The target is a bacterial type-4 uracil-DNA glycosylase: MDISRFDTLKELHEYYSVNNRCKLKKVATQPVYELEPPPSGIVFIGEAPGREEDKQGKPFVGAAGKLLDEMLKEISLTRKDVYVSNVVKYRPPNNREPTEEEKDACRVWLNAELLFINPKVIVTLGSHALDRFVSGAKVSASHGTAFSHPTDIPIFAMYHPAAALYNPELKGTVKKDFVRLKKFIDNGCKLENEEKEETLFDEEKQEVVNDILDL

The starting design is a 66-residue minibinder with two helices: QERELFKALMRRIRAQYLEARDRINREYEAAGRADEAGYLRALSRAMNEVVRRLLAVKRMYEDVLQ

Predicted starting complex, target first:
């Protein structure tokens, strides 16, 4: 596939499934991704595929995925309303955590899919996803809160649903954080100090637009 | 190559902006040009969005290079 010309997210994923250099490609059954982003702009990014995801080629279809489905229903959303992906597109052996090299090998793929989708919010599930966007941030200190990002796409930090499977005490926290996410979405995905007023067209914007059209 | 990917994303973003602009223009004409202030705000929103998206492409491309 010629990457200089693609019209669909499917074509982007097919290009990277062939051309990525992640060593997990050699040991996983298949890459794991979704094909159709819904118009909502709500994007969830987890760590890596597990056993069921690897078998089915679909993200979050195992036990952690079922908990995600429950939490979405609590805020009147379904999987059809959101896009779900992972920092790493291939299952690590024995569900181990991905290495920095493996995450780096998938970095351009993750960036490309996000740019194609144009999220209104990126919800990070767990430490690997959070660190990808907000370096050095801890999930335990950051969950249920939003961060700015140089792309101007807000990052909303959450525990990975798997954490609630391992530690049932966290299920209430995860549920509360989903309620906070719903409030953030209902407020237009706006950070607290973000400029809110729309302005009329001006000459500076026209000049930038002229540059865009000439490119 | 990563450069060609980001160029393709920029072309797609430009095409989406042009489509949005054309739709905004058609809607204004269809309404008899009755709400010029609303029209200009819609154009401004579309331009703000395309600029933001192109900057995001630049920043995520720089992230890949480093």
């Amino acid at each position: 596939m010629d990457i200089s010309r693609f019209d669909t997210l499917k074509e982007l994923h097919e290009y990277y499934s062939v051309n990525n250099r992640c060593k997990l490609k050699k040991v996983a059954t298949q890459p794991v991704y979704e094909l159709e982003p819904p118009p909502s702009g709500i994007v969830f990014i987890g760590e890596a595929p597990g056993r069921e995801e690897d078998k089915q080629g679909k993200p979050f279809v195992g036990a952690a995925g079922k908990l995600l489905d429950e939490m979405l229903k609590e805020i009147s959303l379904t999987r059809k309303d959101v896009y779900v992906s992972n920092v790493v597109k291939y299952r690590p052996p024995n569900n181990r955590e991905p290495t920095e090299e493996e995450k780096d090998a998938c970095r351009v793929w993750l960036n490309a899919e996000l740019l194609f989708i144009n999220p209104k919010v990126i919800v990070t599930l767990g430490s690997h996803a959070l660190d990808r966007f907000v370096s050095g941030a801890k999930v335990s200190a950051s969950h249920g809160t939003a961060f700015s990002h140089p792309t101007d796409i807000p990052i909303f930090a959450m525990y990975h649903p798997a954490a609630a499977l391992y530690n049932p005490e966290l299920k209430g926290t995860v549920k509360k954080d989903f309620v906070r996410l719903k409030k953030f979405i209902d407020n237009g995905c706006k950070l607290e100090n973000e400029e809110k007023e729309e302005t009329l067209f001006d000459e500076e914007k026209q000049e930038v637009v002229n540059d865009i059209l000439d490119l | 190559q990563e450069r060609e990917l980001f160029k393709a994303l920029m072309r797609r973003i430009r095409a989406q902006y042009l489509e949005a602009r054309d739709r905004i223009n058609r809607e204004y004409e269809a309404a008899g040009r009755a709400d010029e202030a609303g029209y200009l705000r819609a154009l401004s929103r579309a331009m703000n969005e395309v600029v933001r998206r192109l900057l995001a492409v630049k920043r995520m491309y720089e992230d890949v290079l480093q």

The site centres on a target helix bearing V108, N111, A112, L115 and F116. Binder helix 1 lies against it and reaches the target's N-terminal region, while helix 2 also covers target N118 and the P150–D152 loop. Both helices meet the target's C-terminal stretch, around V209 and I212. All structures and binding effects here are computed, not measured, and may be mistaken.

## Mutant 1: Q1G

Binder Q1 only grazes target I3 and Y15. Carrying Q1G, the modelled complex appears less stable than the starting one. The glycine cannot be placed reliably, so the contacts don't explain the loss. Q1 stays.

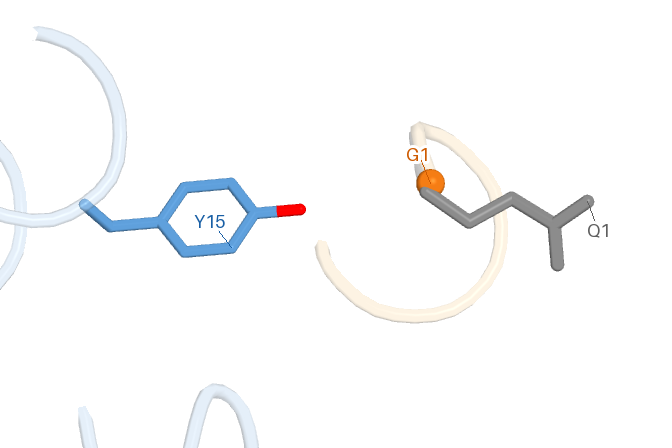
Q1G beside target Y15, with the old side chain in gray, the new residue in orange and the target in blue. Only one of the repeated predictions is pictured each time, with dashes for its possible hydrogen bonds; the text follows the consensus of the predictions, so the two can differ.

## Mutant 2: A56S

Binder A56, in helix 2, rests against target T151. Checked in silico, A56S looks like a wash. Serine keeps that contact and hydrogen bonds to the T151 backbone, while helix 1 trades some contacts for others. The bond may only repay the cost of taking a hydroxyl out of water. A56 stays.

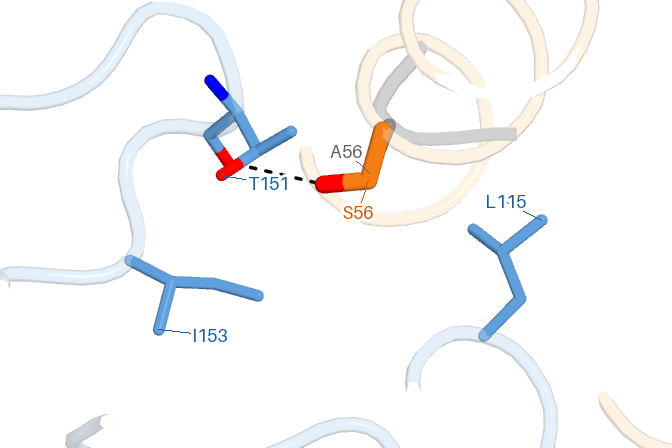
A56S with target L115, T151 and I153.

## Mutant 3: V64S

Binder V64, near the end of helix 2, touches target V108. The V64S edit greatly increases predicted affinity. Serine still touches V108 and adds a hydrogen bond to target N111, whose amide probably makes a small polar neighbour a better match than valine. This becomes the best design so far.

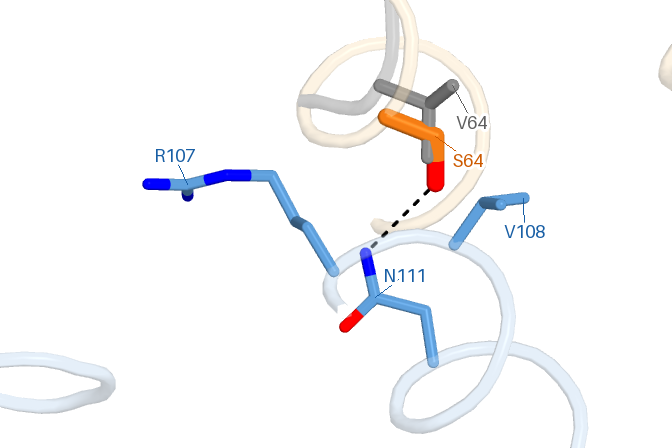
V64S with target R107, V108 and N111.

## Mutant 4: S64Y

Binder S64 now sits against target V108 and bonds to N111. When you put in S64Y, predicted affinity falls sharply. The tyrosine has no dependable modelled position. Its ring is plausibly too large here, and would hold the hydroxyl too far out to replace serine's. S64 stays.

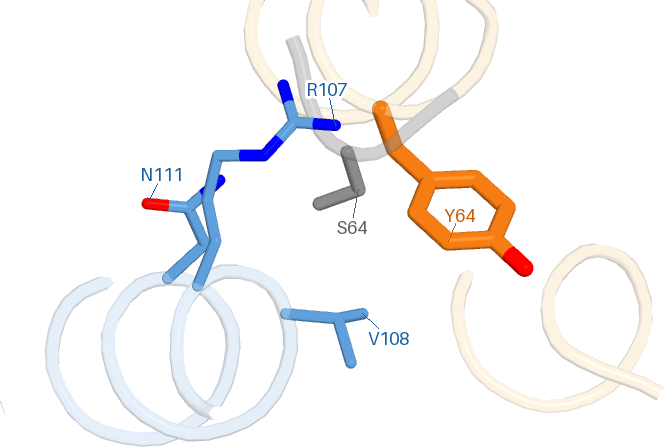
S64Y with target R107, V108 and N111.

## Mutant 5: A8R

Binder A8, in helix 1, lies against target S4 and F6. With A8R, binding is expected to be badly compromised. Arginine does make contacts, including a hydrogen bond to the target S4 backbone and a salt bridge with D7. However, binder L9 loses target F6, and binder R11 loses its own bond to S4. The long side chain seems to dislodge its neighbours, and A8 stays.

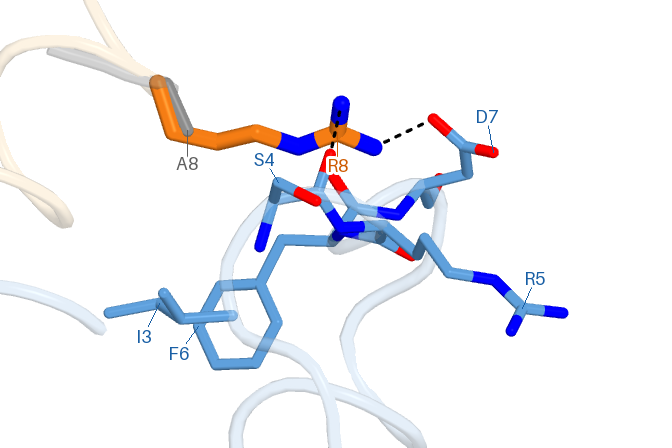
A8R with target I3, S4, R5, F6 and D7.

## Mutant 6: E49T

Binder E49, in helix 2, hydrogen bonds to target N118. Relative to the best design so far, E49T greatly weakens the predicted association. Threonine's placement is uncertain, but it may be too short to reach N118, and its beta branch suits a helix less well. E49 stays.

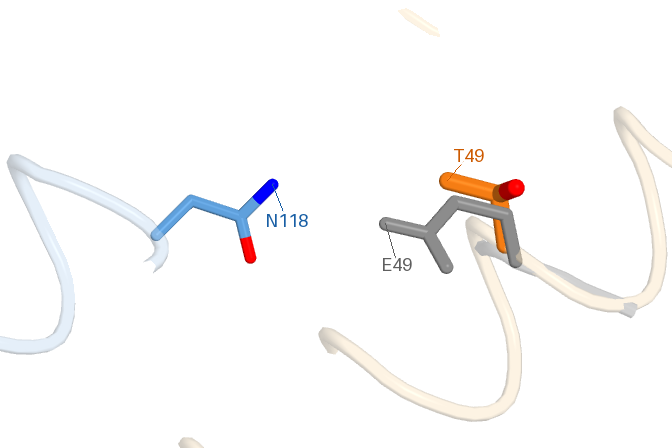
E49T with target N118.

## Mutant 7: A8L

This edit puts leucine where binder A8 meets target S4 and F6. Carrying A8L, the modelled complex appears far less stable than the best design so far. Leucine merely brushes target I3 and S4, and binder L9 and R11 lose the same contacts as with arginine. Similar damage from a charged and a hydrophobic residue suggests that size is the problem. A8 stays.

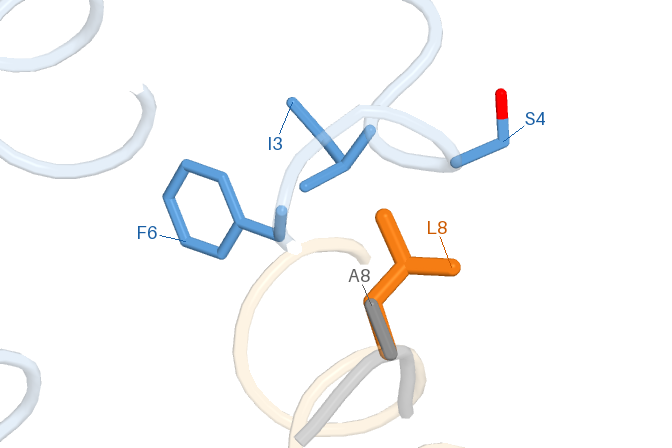
A8L with target I3, S4 and F6.

## Mutant 8: F6I

Binder F6, in helix 1, presses on target V108 and L115. In silico, F6I looks like a major downgrade. Isoleucine finds no consistent target contact and, among other shifts, binder L9 loses target F6 and A112. The ring's reach and broad face are probably needed to cover this hydrophobic patch. The binder keeps F6.

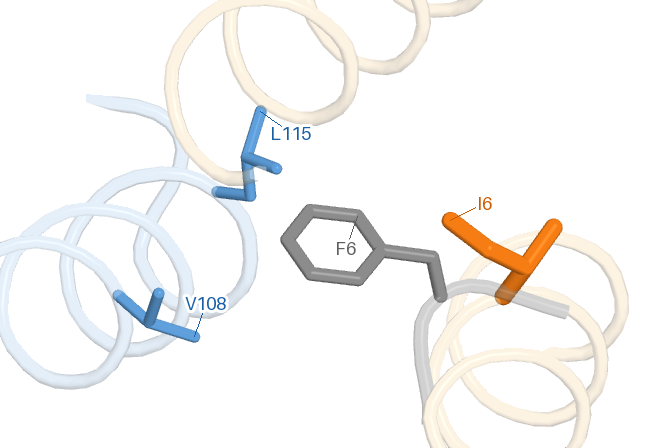
Binder F6I with target V108 and L115.

## Mutant 9: Y17L

Binder Y17, further along helix 1, only skims target Q206 and V209. The Y17L edit greatly decreases predicted affinity. Leucine makes no lasting contact, and binder F6, A8 and L9 each lose some packing. Y17's own light contacts hardly explain so large an effect, though it may help seat the whole helix. Y17 stays.

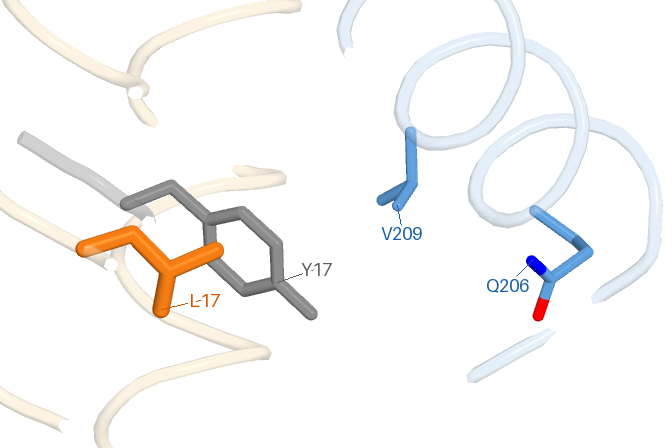
Y17L with target Q206 and V209.

## Mutant 10: L5F

Binder L5, in helix 1, nestles among target I3, F6 and Y16. When you put in L5F, computed affinity drops steeply. The ring keeps target I3 and F6 and reaches L12 and A112, but gives up Y16. Contacts alone don't account for the drop; the rigid ring may fit this pocket less comfortably. L5 stays.

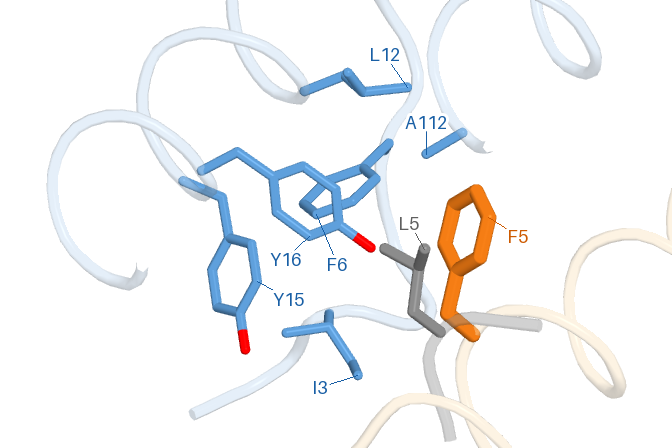
L5F with target I3, F6, L12, Y15, Y16 and A112.

## Mutant 11: M10A

Binder M10, in helix 1, has no persistent contact with the target. With M10A, binding is predicted to improve. Alanine settles against target I212. Binder R3 and R14 gain hydrogen bonds to the backbones of target L215 and V209 respectively, and binder F6 reaches target A112, although binder L5 loses target F6. Removing bulk probably lets the target's C-terminal stretch come closer. M10A is carried forward with V64S.

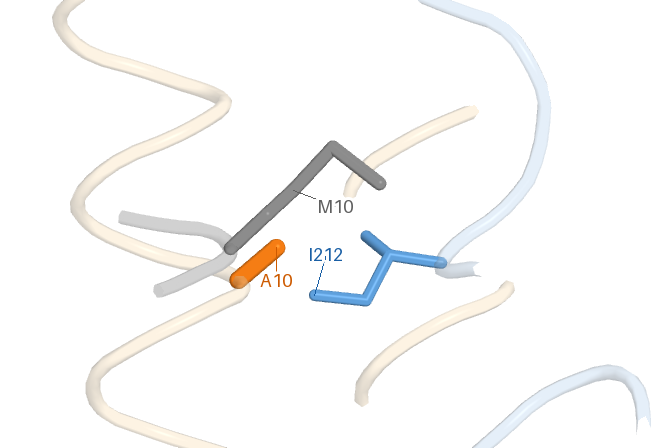
M10A with target I212.

## Mutant 12: Q1G

In the current design, the backbone of binder Q1 hydrogen bonds to target Y15. Relative to the best design so far, Q1G leaves the predicted association about the same. Glycine lightly touches target I3 and Y15, and binder A10 loses target I212. This edit was unfavorable in the starting design, so its effect seems to depend on the background, for reasons the contacts don't reveal. Q1 stays.

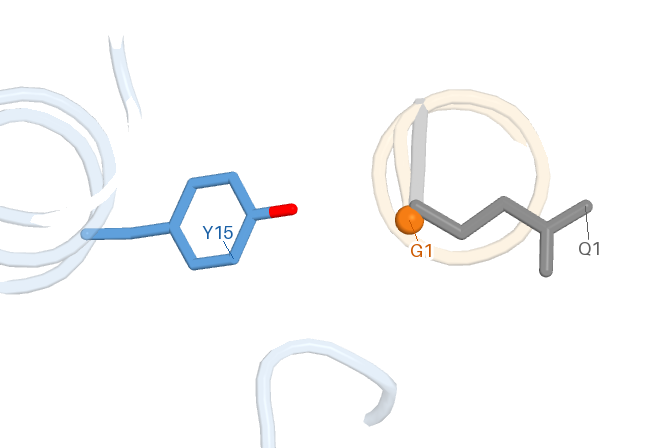
Q1G with target Y15.

## Mutant 13: E2R

Binder E2, at the start of helix 1, lies against target V108. Carrying E2R, the modelled complex appears much less stable than the best design so far. Arginine's position is unresolved, so any explanation is tentative. The edit reverses the charge, and a helix N-terminus generally favors acidic residues over basic ones. E2 stays.

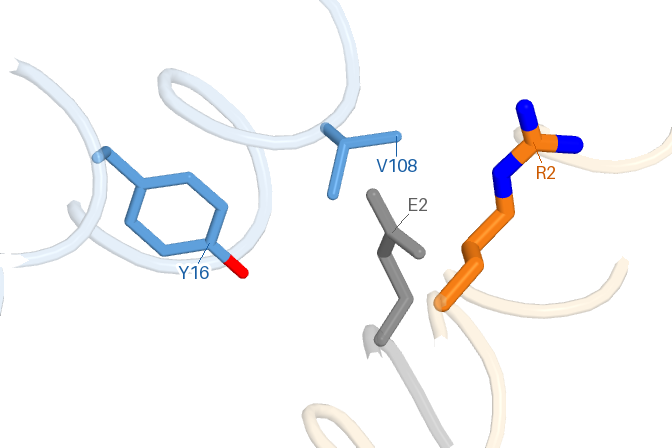
E2R with target Y16 and V108.

## Mutant 14: K7R

Binder K7, in helix 1, has only glancing contact with target L215. Checked in silico, K7R looks about even. Arginine hydrogen bonds to the backbone of target L213, but binder R14 loses its packing against target I212, so gain and loss may cancel. K7 stays.

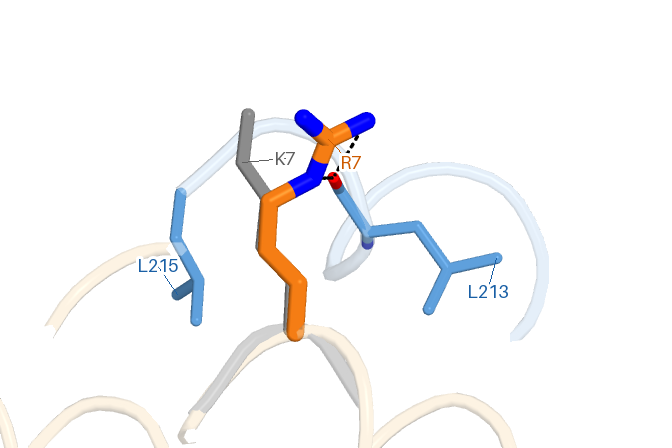
K7R with target L213 and L215.

## Mutant 15: R59Y

Binder R59, in helix 2, touches target P150 and hydrogen bonds to its backbone. The R59Y edit increases predicted affinity. Tyrosine gives up the bond but spreads across target H149, P150 and T151. Aromatic rings often pack well against proline and histidine, and the broader contact probably outweighs the lost bond. R59Y is kept.

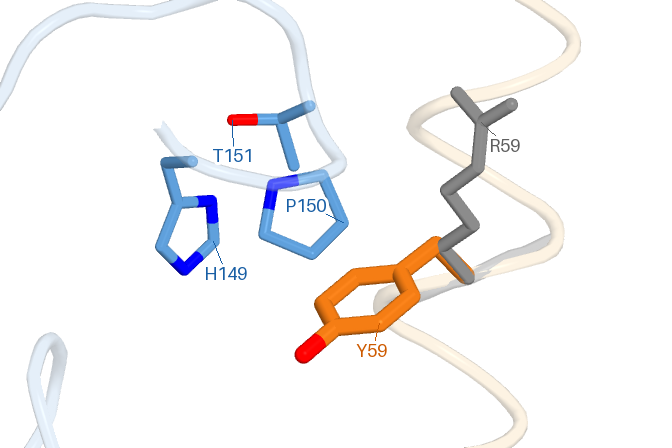
R59Y with target H149, P150 and T151.

## What the predictions favor

The best design overall carries M10A, R59Y and V64S, and is predicted to bind far better than the start: QERELFKALARRIRAQYLEARDRINREYEAAGRADEAGYLRALSRAMNEVVRRLLAVKYMYEDSLQ

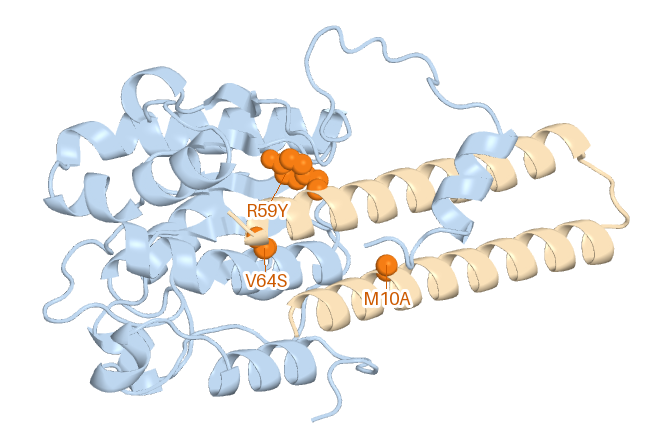
The final complex, with the target in pale blue, the binder in pale orange and binder A10, Y59 and S64 as orange spheres.

The predictions favor a hydrophobic core in which binder L5, F6, L9 and M60 cover the target's central helix and N-terminal region. Shape matters there, with leucine preferred over phenylalanine at position 5 and phenylalanine over isoleucine at 6. L9 and M60 were not varied, so their role rests on modelled contacts alone.

Around that core, the models favor a small hydrogen-bonding residue at binder position 64 for target N111, glutamate at 49 for target N118, and an aromatic ring at 59 for the target's P150 loop. They prefer alanine at binder positions 8 and 10, where the target's two ends seem to need room, and they favor keeping binder E2 and Y17.

The changes they disfavor most are added bulk at binder positions 5, 8 or 64, arginine at 2, threonine at 49, and loss of the ring at 6 or 17. An extra hydrogen bond is not enough reason to keep an edit: A56S, K7R and A8R each make one while contacts elsewhere are lost, and none improves predicted binding.